Editing an antibody Fv against a PTS sugar transporter subunit IIA

The target is PTS sugar transporter subunit IIA from a Spirochaetaceae bacterium, possibly one domain of it: MHQGFFAPGSVVWDLAGRNKYEAIRDTIHGTTTFRSIPGLDLQEFTREVIAREEEQSTGFGRGIAIAHGRTPQVPTSEIALGVSRGGIDFQAFDGRPVHLLFVVASHPDRQIDYLRILSSLATLARSELFRQDLLACLCPEEVERKVSSAFNGVLQRSYAL

The starting Fv, with heavy (HC) and light (LC) chains each numbered sequentially: VH: EVQLQESGPSLVKPSQTLSLTCSVTGDSISSKLLNWIRKFPGNKLEYMGYIRKSGSTYYNPSLESRISITRDTSKNQYYLQLNSVTTEDTATYFCARRLGPFVLAYWGQGTTLTVSS VL: QAVVTQESALTTSPGETVTLTCRSSTGALILLVLFNWVQEKPDHLFTGLIGGMGNRFPGVPARFSGSLIGDKAALTITGAQTEDEAIYFCALDLDDIFVFGGGTKLTVL

Co-folded model of the target and the binder:
């Protein structure tokens, strides 16, 4: 059985009224994805992700941000999703608000795994229909199911190449 | 809006230190990454390194022992030093700015340096 | 170390569609998100064209598009114009450093 990403508890829904730094913090602290990792210092990880966001916005358009932090405190890469139906100003590349904030933790020695995850997220998130489908969801469990199914499908295809 | 201009000497002797300045207009450099790239004769590009908002740097390993990138946020300027130059360092040097993630959008006009005795 | 490979030269005519390709030793899906396309016109005039998700830089004409074709990143010019004659570099963004291809000289006759 291939256990994929976006297990139950991996989505924060909704990030209403948050600025980009609060959204990053809420997504990290509000998901079991990061809270359940033994030995992960959530405050330190949050500071690292925010520091990278301050150096260069991760809002690269189409309502998407992919914030990232490297830490040896994760054994494998981890992904959580924060959803904002109203949108958050990330000073994104295209000037549009971010509705889907992905937060990725990766081990410094696993660069190729991180790049594959990033590419798969970007491939999935380019679909306007998929983004609209997620934003039409009525609860975080529905979001988790849909993003889990879609992302793990894209990721599996990336290994076949 | 954002403009980048490189300046410095056009000729440096072998074993000397190259010093270049990148002047940025149109925004503050304290909030953005600034990259240095050079183009060799024969159209090969080499990424040299960057400096972060925090002032920390990352250098291409091939240059790590010789390169220094610094900044002065009060002047909106970035500086490149390359020690112990040889004729192999003859190139056109550019500073460049990312517009966002995975986008290297703004380039300076470049300044050509010849290393010759 | 990643190696980025491009065609050395291509020739097209005004109005034609031309596709430039870029391959990396690191794999096909990684290529689209990580590749930038930049244009060099005479006297070192570099401008960014396409970002990693195929996003055009503001002000870049709609005839330029980025895509994935098989295991290669692709820059397509739909309806090439004489002003598109230039050298086109792809750049692989490895988060901390860029790796450039050797550039493709596009001639528009």
């Amino acid at each position: 059985m291939h256990q994929g990403f976006f297990a139950p508890g991996s989505v924060v829904w909704d990030l209403a009224g948050r600025n980009k730094y609060e959204a990053i913090r809420d997504t990290i602290h509000g998901t079991t994805t990061f809270r359940s990792i033994p030995g992960l210092d959530l405050q330190e990880f949050t500071r690292e992700v925010i520091a990278r966001e301050e150096e260069q916005s991760t809002g690269f358009g189409r309502g998407i941000a992919i914030a990232h932090g490297r830490t040896p405190q994760v054994p494998t890469s981890e992904i959580a999703l924060g959803v904002s139906r109203g949108g958050i100003d990330f000073q994104a590349f295209d000037g549009r608000p971010v509705h889907l904030l992905f937060v990725v933790a990766s081990h410094p020695d696993r660069q190729i795994d991180y790049l594959r995850i990033l590419s798969s997220l970007a491939t999935l998130a380019r679909s306007e229909l998929f983004r609209q489908d997620l934003l039409a969801c009525l609860c975080p469990e529905e979001v988790e199911r849909k993003v889990s199914s879609a992302f793990n499908g894209v990721l599996q295809r990336s290994y076949a190449l | 809006e954002v403009q980048l201009q490189e300046s410095g000497p056009s000729l440096v002797k072998p074993s000397q230190t190259l010093s270049l300045t990148c002047s940025v207009t149109g925004d503050s450099i304290s909030s953005k990454l600034l990259n240095w790239i050079r183009k060799f004769p024969g159209n090969k590009l080499e990424y040299m390194g960057y400096i972060r908002k925090s002032g920390s740097t990352y250098y291409n390993p091939s240059l790590e022992s010789r390169i220094s990138i610094t900044r002065d946020t009060s002047k909106n300027q970035y500086y490149l030093q390359l020690n112990s130059v040889t004729t192999e360092d003859t190139a056109t040097y550019f500073c460049a700015r990312r517009l966002g993630p995975f986008v290297l959008a703004y380039w300076g006009q470049g300044t050509t340096l010849t290393v010759s005795s | 170390q990643a190696v980025v490979t491009q065609e050395s030269a291509l020739t097209t005519s005004p109005g034609e569609t031309v596709t430039l390709t870029c391959r990396s030793s690191t794999g096909a899906l990684i290529l689209l998100v990580l590749f930038n396309w930049v244009q060099e016109k005479p006297d070192h005039l570099f401008t960014g064209l396409i970002g990693g998700m195929g996003n055009r830089f503001p002000g870049v004409p709609a005839r330029f598009s980025g895509s994935l074709i098989g295991d290669k990143a692709a820059l397509t010019i739909t309806g090439a114009q004489t002003e598109d004659e230039a050298i086109y570099f792809c750049a692989l963004d490895l988060d901390d450093i860029f790796v450039f291809g050797g550039g493709t000289k596009l001639t528009v006759l």

All structures here are predicted, and effects on binding come from scoring those models, not from measurement.

The first round tries HC R52L + LC L29F, which scores below the start. HC R52 lay against target E55, close to the like-charged target R52, while LC L29 had no steady contact. The variant cannot be placed reliably on the target, so contacts offer no explanation. The start remains the working design.

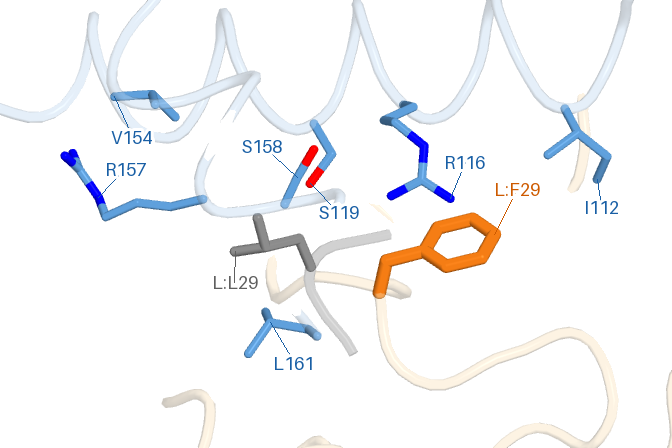
LC L29F overlaid on the earlier pose near target I112, R116 and S119, with the old side chain gray, the new one orange and target residues blue. Throughout, dashed lines are the polar contacts of just the one model drawn; the text follows the consensus of the predictions, so the two can differ.

With HC I29R + LC D95E, predicted affinity is higher. In CDR-H1, arginine replaces an idle isoleucine and hydrogen-bonds to the backbone of target A92. In CDR-L3, glutamate keeps aspartate's salt bridges to target R52 and R70. Its extra methylene apparently also lets it hydrogen-bond to target H68 and pack against Y114. Either edit could be responsible, and both are kept.

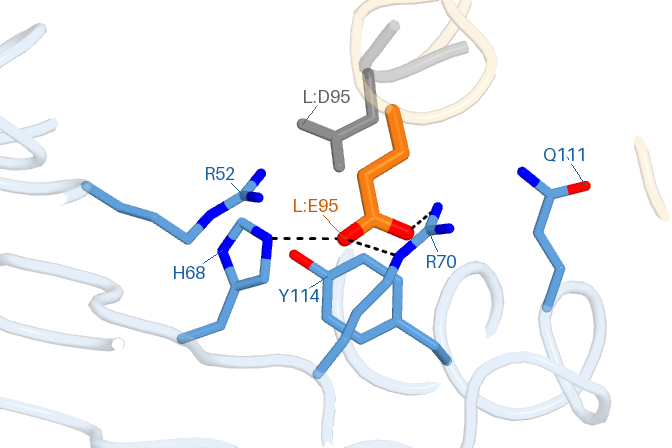
LC D95E with target R52, H68, R70, Q111 and Y114.

HC R98K + LC I30L + LC V33I is superior by the score. The larger LC I33 in CDR-L1 adds target L118 to valine's contacts with S119 and A122, plausibly covering that helix better. HC K98 gives up arginine's contact with target Q56, and LC 30 makes no steady contact either way. All three join the working design.

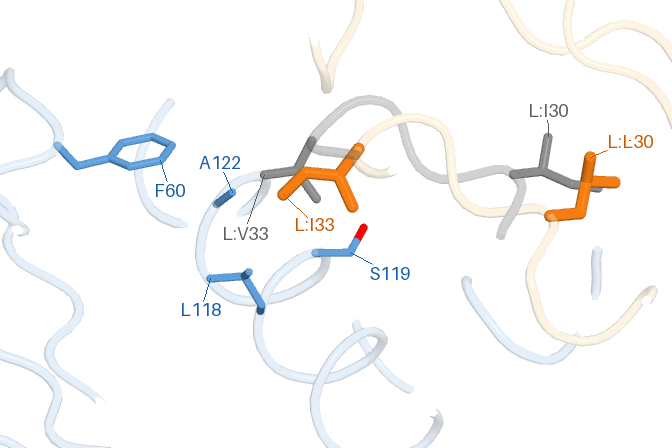
LC V33I and LC I30L with target F60, L118, S119 and A122.

HC K32D + LC E95N scores far below the working design. HC K32 had packed on target E55 and shared a backbone hydrogen bond with it, and LC E95 had paired with target R70. Placing an acid near one and neutralizing the partner of the other could both hurt, though no reliable pose emerges to confirm this.

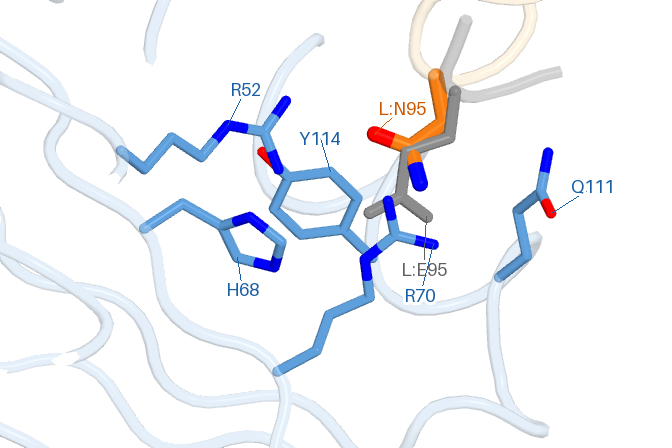
LC E95N with target R52, H68, R70, Q111 and Y114.

The modelled interface deteriorates with HC G100R + HC P101L in CDR-H3. Arginine keeps the backbone bond to target Q56 and adds packing on F93, while leucine retains target F60 and adds Q56. HC K53 loses target E55. The added contacts do not explain the decline; perhaps glycine and proline set a favorable loop shape.

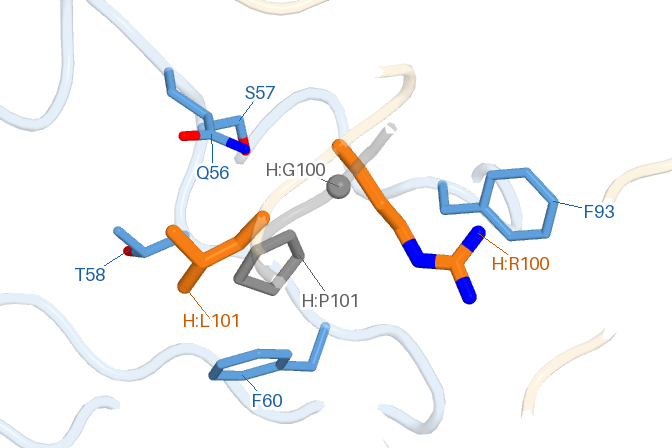
HC G100R and HC P101L with target Q56, T58, F60 and F93.

HC S30T + HC L33G is inferior by the score. Both original CDR-H1 residues only grazed target E55, but replacing them also costs the E55 contacts of HC K32 and HC R52. They may help position their neighbors.

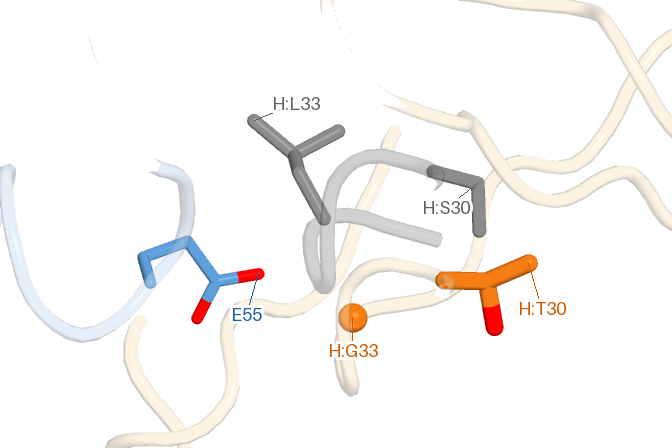
HC S30T and HC L33G with target E55.

LC L31K + LC L34R is predicted to destabilize the complex greatly. Both CDR-L1 leucines rested on target L115, and LC L31 also on target R116. Neither replacement holds a contact, and the pose shifts. Positive charges probably suit neither the greasy leucine nor the arginine beside it.

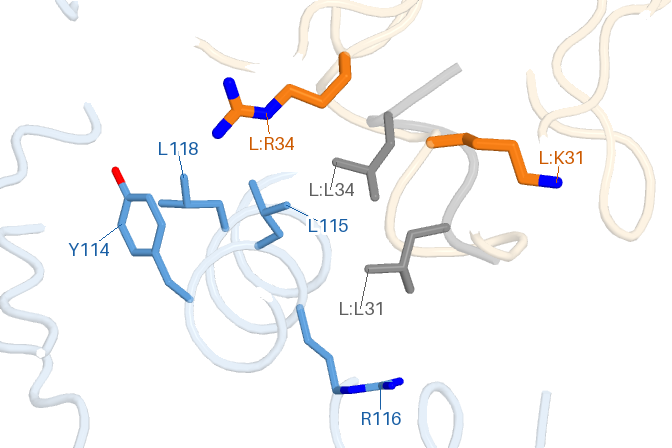
LC L31K and LC L34R with target Y114, L115, R116 and L118.

The single edit LC N55D is predicted to stabilize the complex. This CDR-L2 asparagine has no steady contact in the working design, whereas the similarly sized aspartate forms a salt bridge with target R126. Charge pairing is the likely benefit, although HC F102 also moves from target F60 to F93. The edit is carried forward.

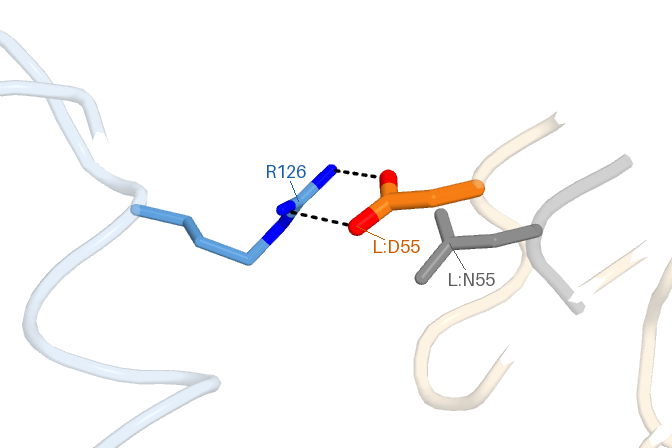
LC N55D with target R126.

Predicted affinity is lower for HC L33S + LC L31M. Serine trades packing on target E55 for a hydrogen bond, while HC R52 loses its salt bridge there. Methionine keeps target S119 but leaves L115 and R116, suggesting that leucine's branched shape fits this helix better.

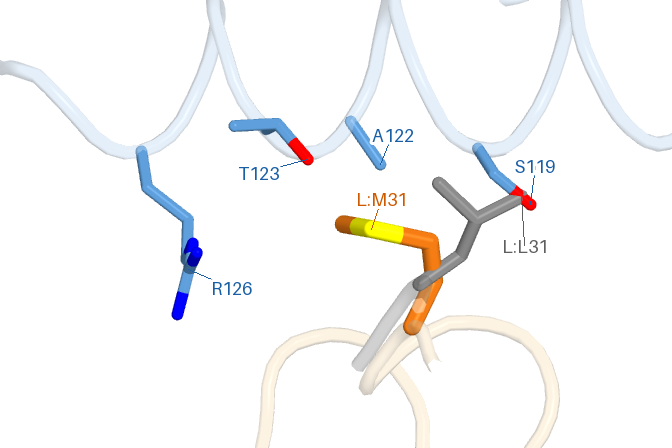
LC L31M, with the old binder overlaid on the new pose, near target S119, A122, T123 and R126.

LC D55L scores below the working design. Leucine packs on target F93 but forfeits the salt bridge to R126. Both neutral residues tried here trail aspartate, which supports a role for the charge.

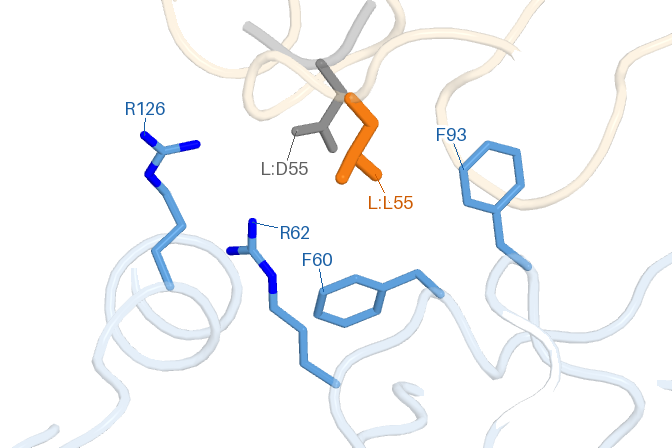
LC D55L with target F60, R62, F93 and R126.

With HC K98L + LC L30A + LC E95R, the modelled interface deteriorates sharply. The first two positions hardly meet the target. LC R95 still packs on target Y114, but now faces target R52 and R70 with their own charge. Turning salt bridges into repulsion is the likeliest cause.

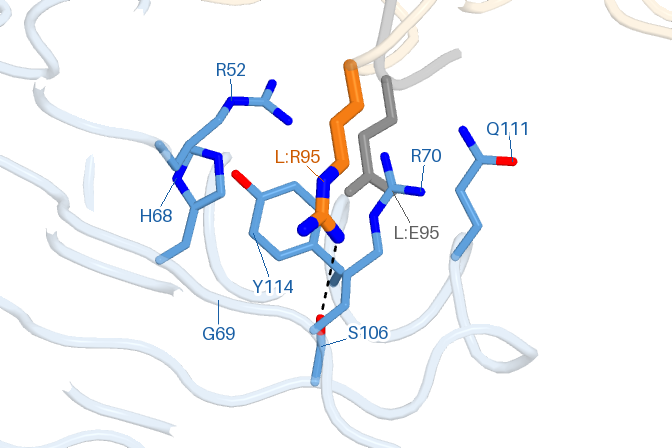
LC E95R with target R52, H68, R70 and Y114.

HC R29I + LC I33V + LC D55N, which restores three starting residues, is far inferior by the score. The pose shifts, and these positions lose, respectively, hydrogen bonds to the backbone of target A92 and F93, packing on L118, and the salt bridge to R126. The three earlier edits evidently matter as a group.

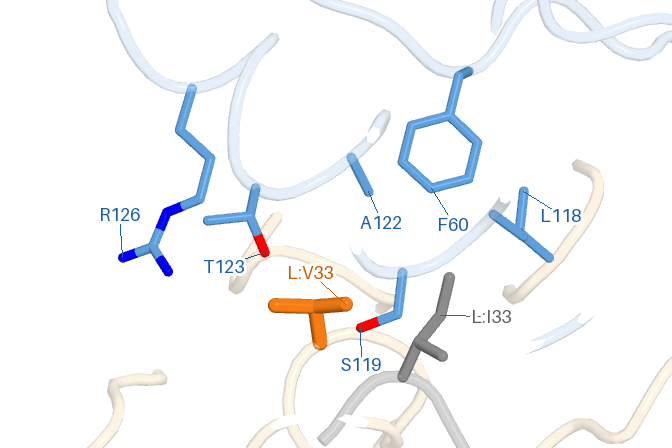
LC I33V with target F60, L118, S119 and A122.

Predicted affinity is much lower with HC S31K + HC R52K. HC K31 loses serine's hydrogen bond to target Q56. HC K52 in CDR-H2 loses the salt bridge to target E55 yet stays near target R52, so it seems to keep arginine's drawback without its benefit.

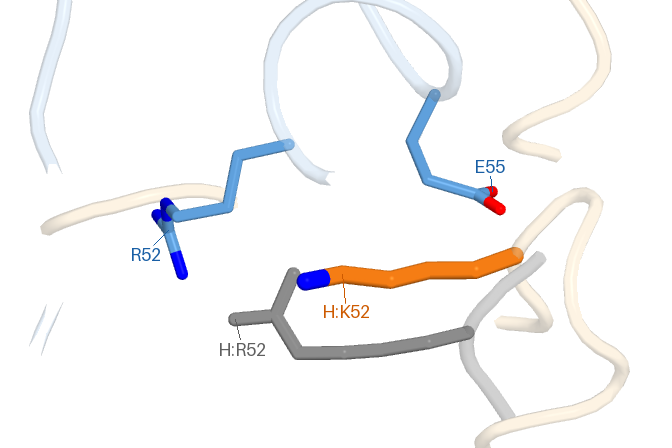
HC R52K with target R52 and E55.

HC L33N + HC P101R + LC P58T also scores far below the working design. HC R101 still reaches target F60, but HC N33 loses packing on target E55 and LC T58 on target F93. Several neighbors let go of E55 too. Polar replacements appear to serve these packing sites poorly.

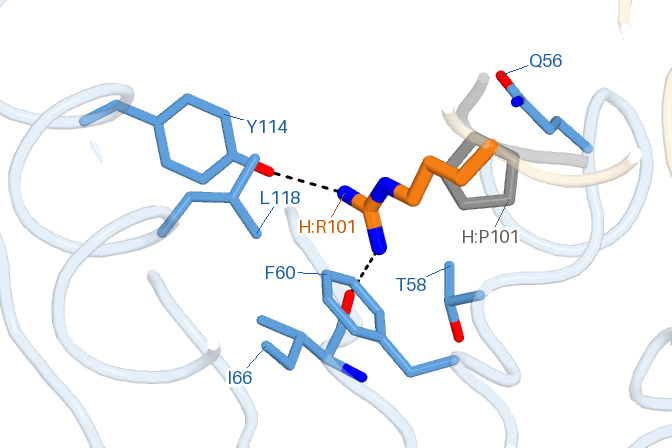
HC P101R with target Q56, T58, F60 and L118.

HC P101I + LC L29I + LC E95V is predicted to destabilize the complex severely. HC I101 keeps target F60, and LC I29 firms up a glancing contact with target I112. LC V95 still touches target Y114 but cannot pair with R52 or R70, suggesting that packing is no substitute for the acid.

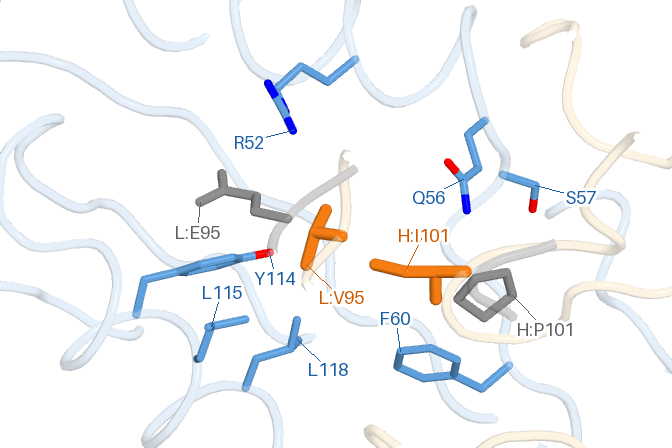
LC E95V and HC P101I with target R52, F60 and Y114.

The modelled interface improves with HC R52Y + HC V103M. Tyrosine packs on target E55, giving up a salt bridge but removing the like charge beside target R52. In CDR-H3, methionine reaches target F93, where valine had no steady contact. HC R29 also gains a salt bridge to target D89. Leucine at HC 52 removed the charge too, in a variant that scored lower, so the ring or the partner edit may matter. Both edits are kept.

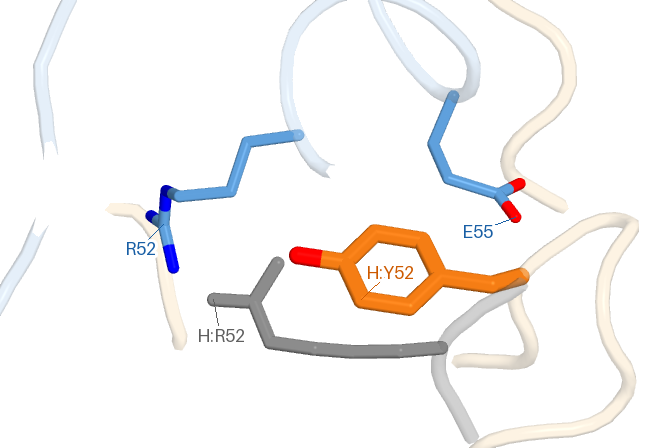
HC R52Y with target R52 and E55.

This last design is the best overall, scoring far above the start with a confidently predicted interface. It carries HC I29R + R52Y + R98K + V103M and LC I30L + V33I + N55D + D95E: VH: EVQLQESGPSLVKPSQTLSLTCSVTGDSRSSKLLNWIRKFPGNKLEYMGYIYKSGSTYYNPSLESRISITRDTSKNQYYLQLNSVTTEDTATYFCARKLGPFMLAYWGQGTTLTVSS VL: QAVVTQESALTTSPGETVTLTCRSSTGALLLLILFNWVQEKPDHLFTGLIGGMGDRFPGVPARFSGSLIGDKAALTITGAQTEDEAIYFCALDLEDIFVFGGGTKLTVL

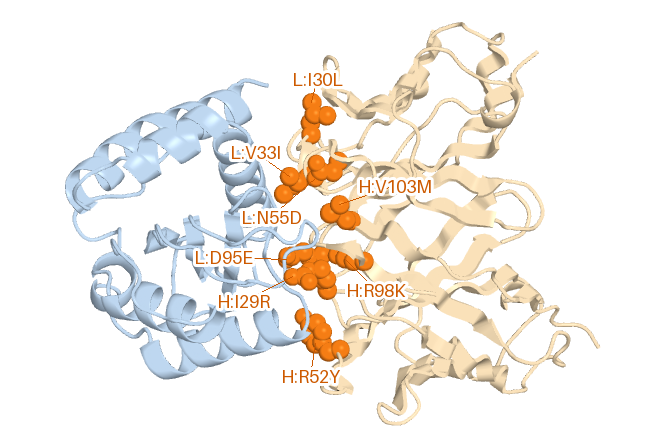
The final complex, with the target pale blue, the binder pale orange and side chains that differ from the start as orange spheres.

The predictions favor acids facing the target's arginines. Glutamate at LC 95 pairs with target R52 and R70, supported by LC D96. Aspartate at LC 55, the only gain isolated by a single edit, pairs with target R126 or, in the final model, R62. They also favor nonpolar packing: LC L31, I33 and L34 along target L115 to S119, HC P101 and F102 against target F60, and HC L99 and M103 against target F93. Target E55 to S57 is held by hydrogen bonds from HC 30 to 32, 53 and 54, with tyrosine packing at HC 52, while arginine at HC 29 reaches target D89 and A92.

Avoid removing the acids at LC 55 and 95 or putting positive charge at LC 31 and 34. Be wary of replacing HC L33 or P101 as well, since every variant that did so scored lower, though always alongside other edits.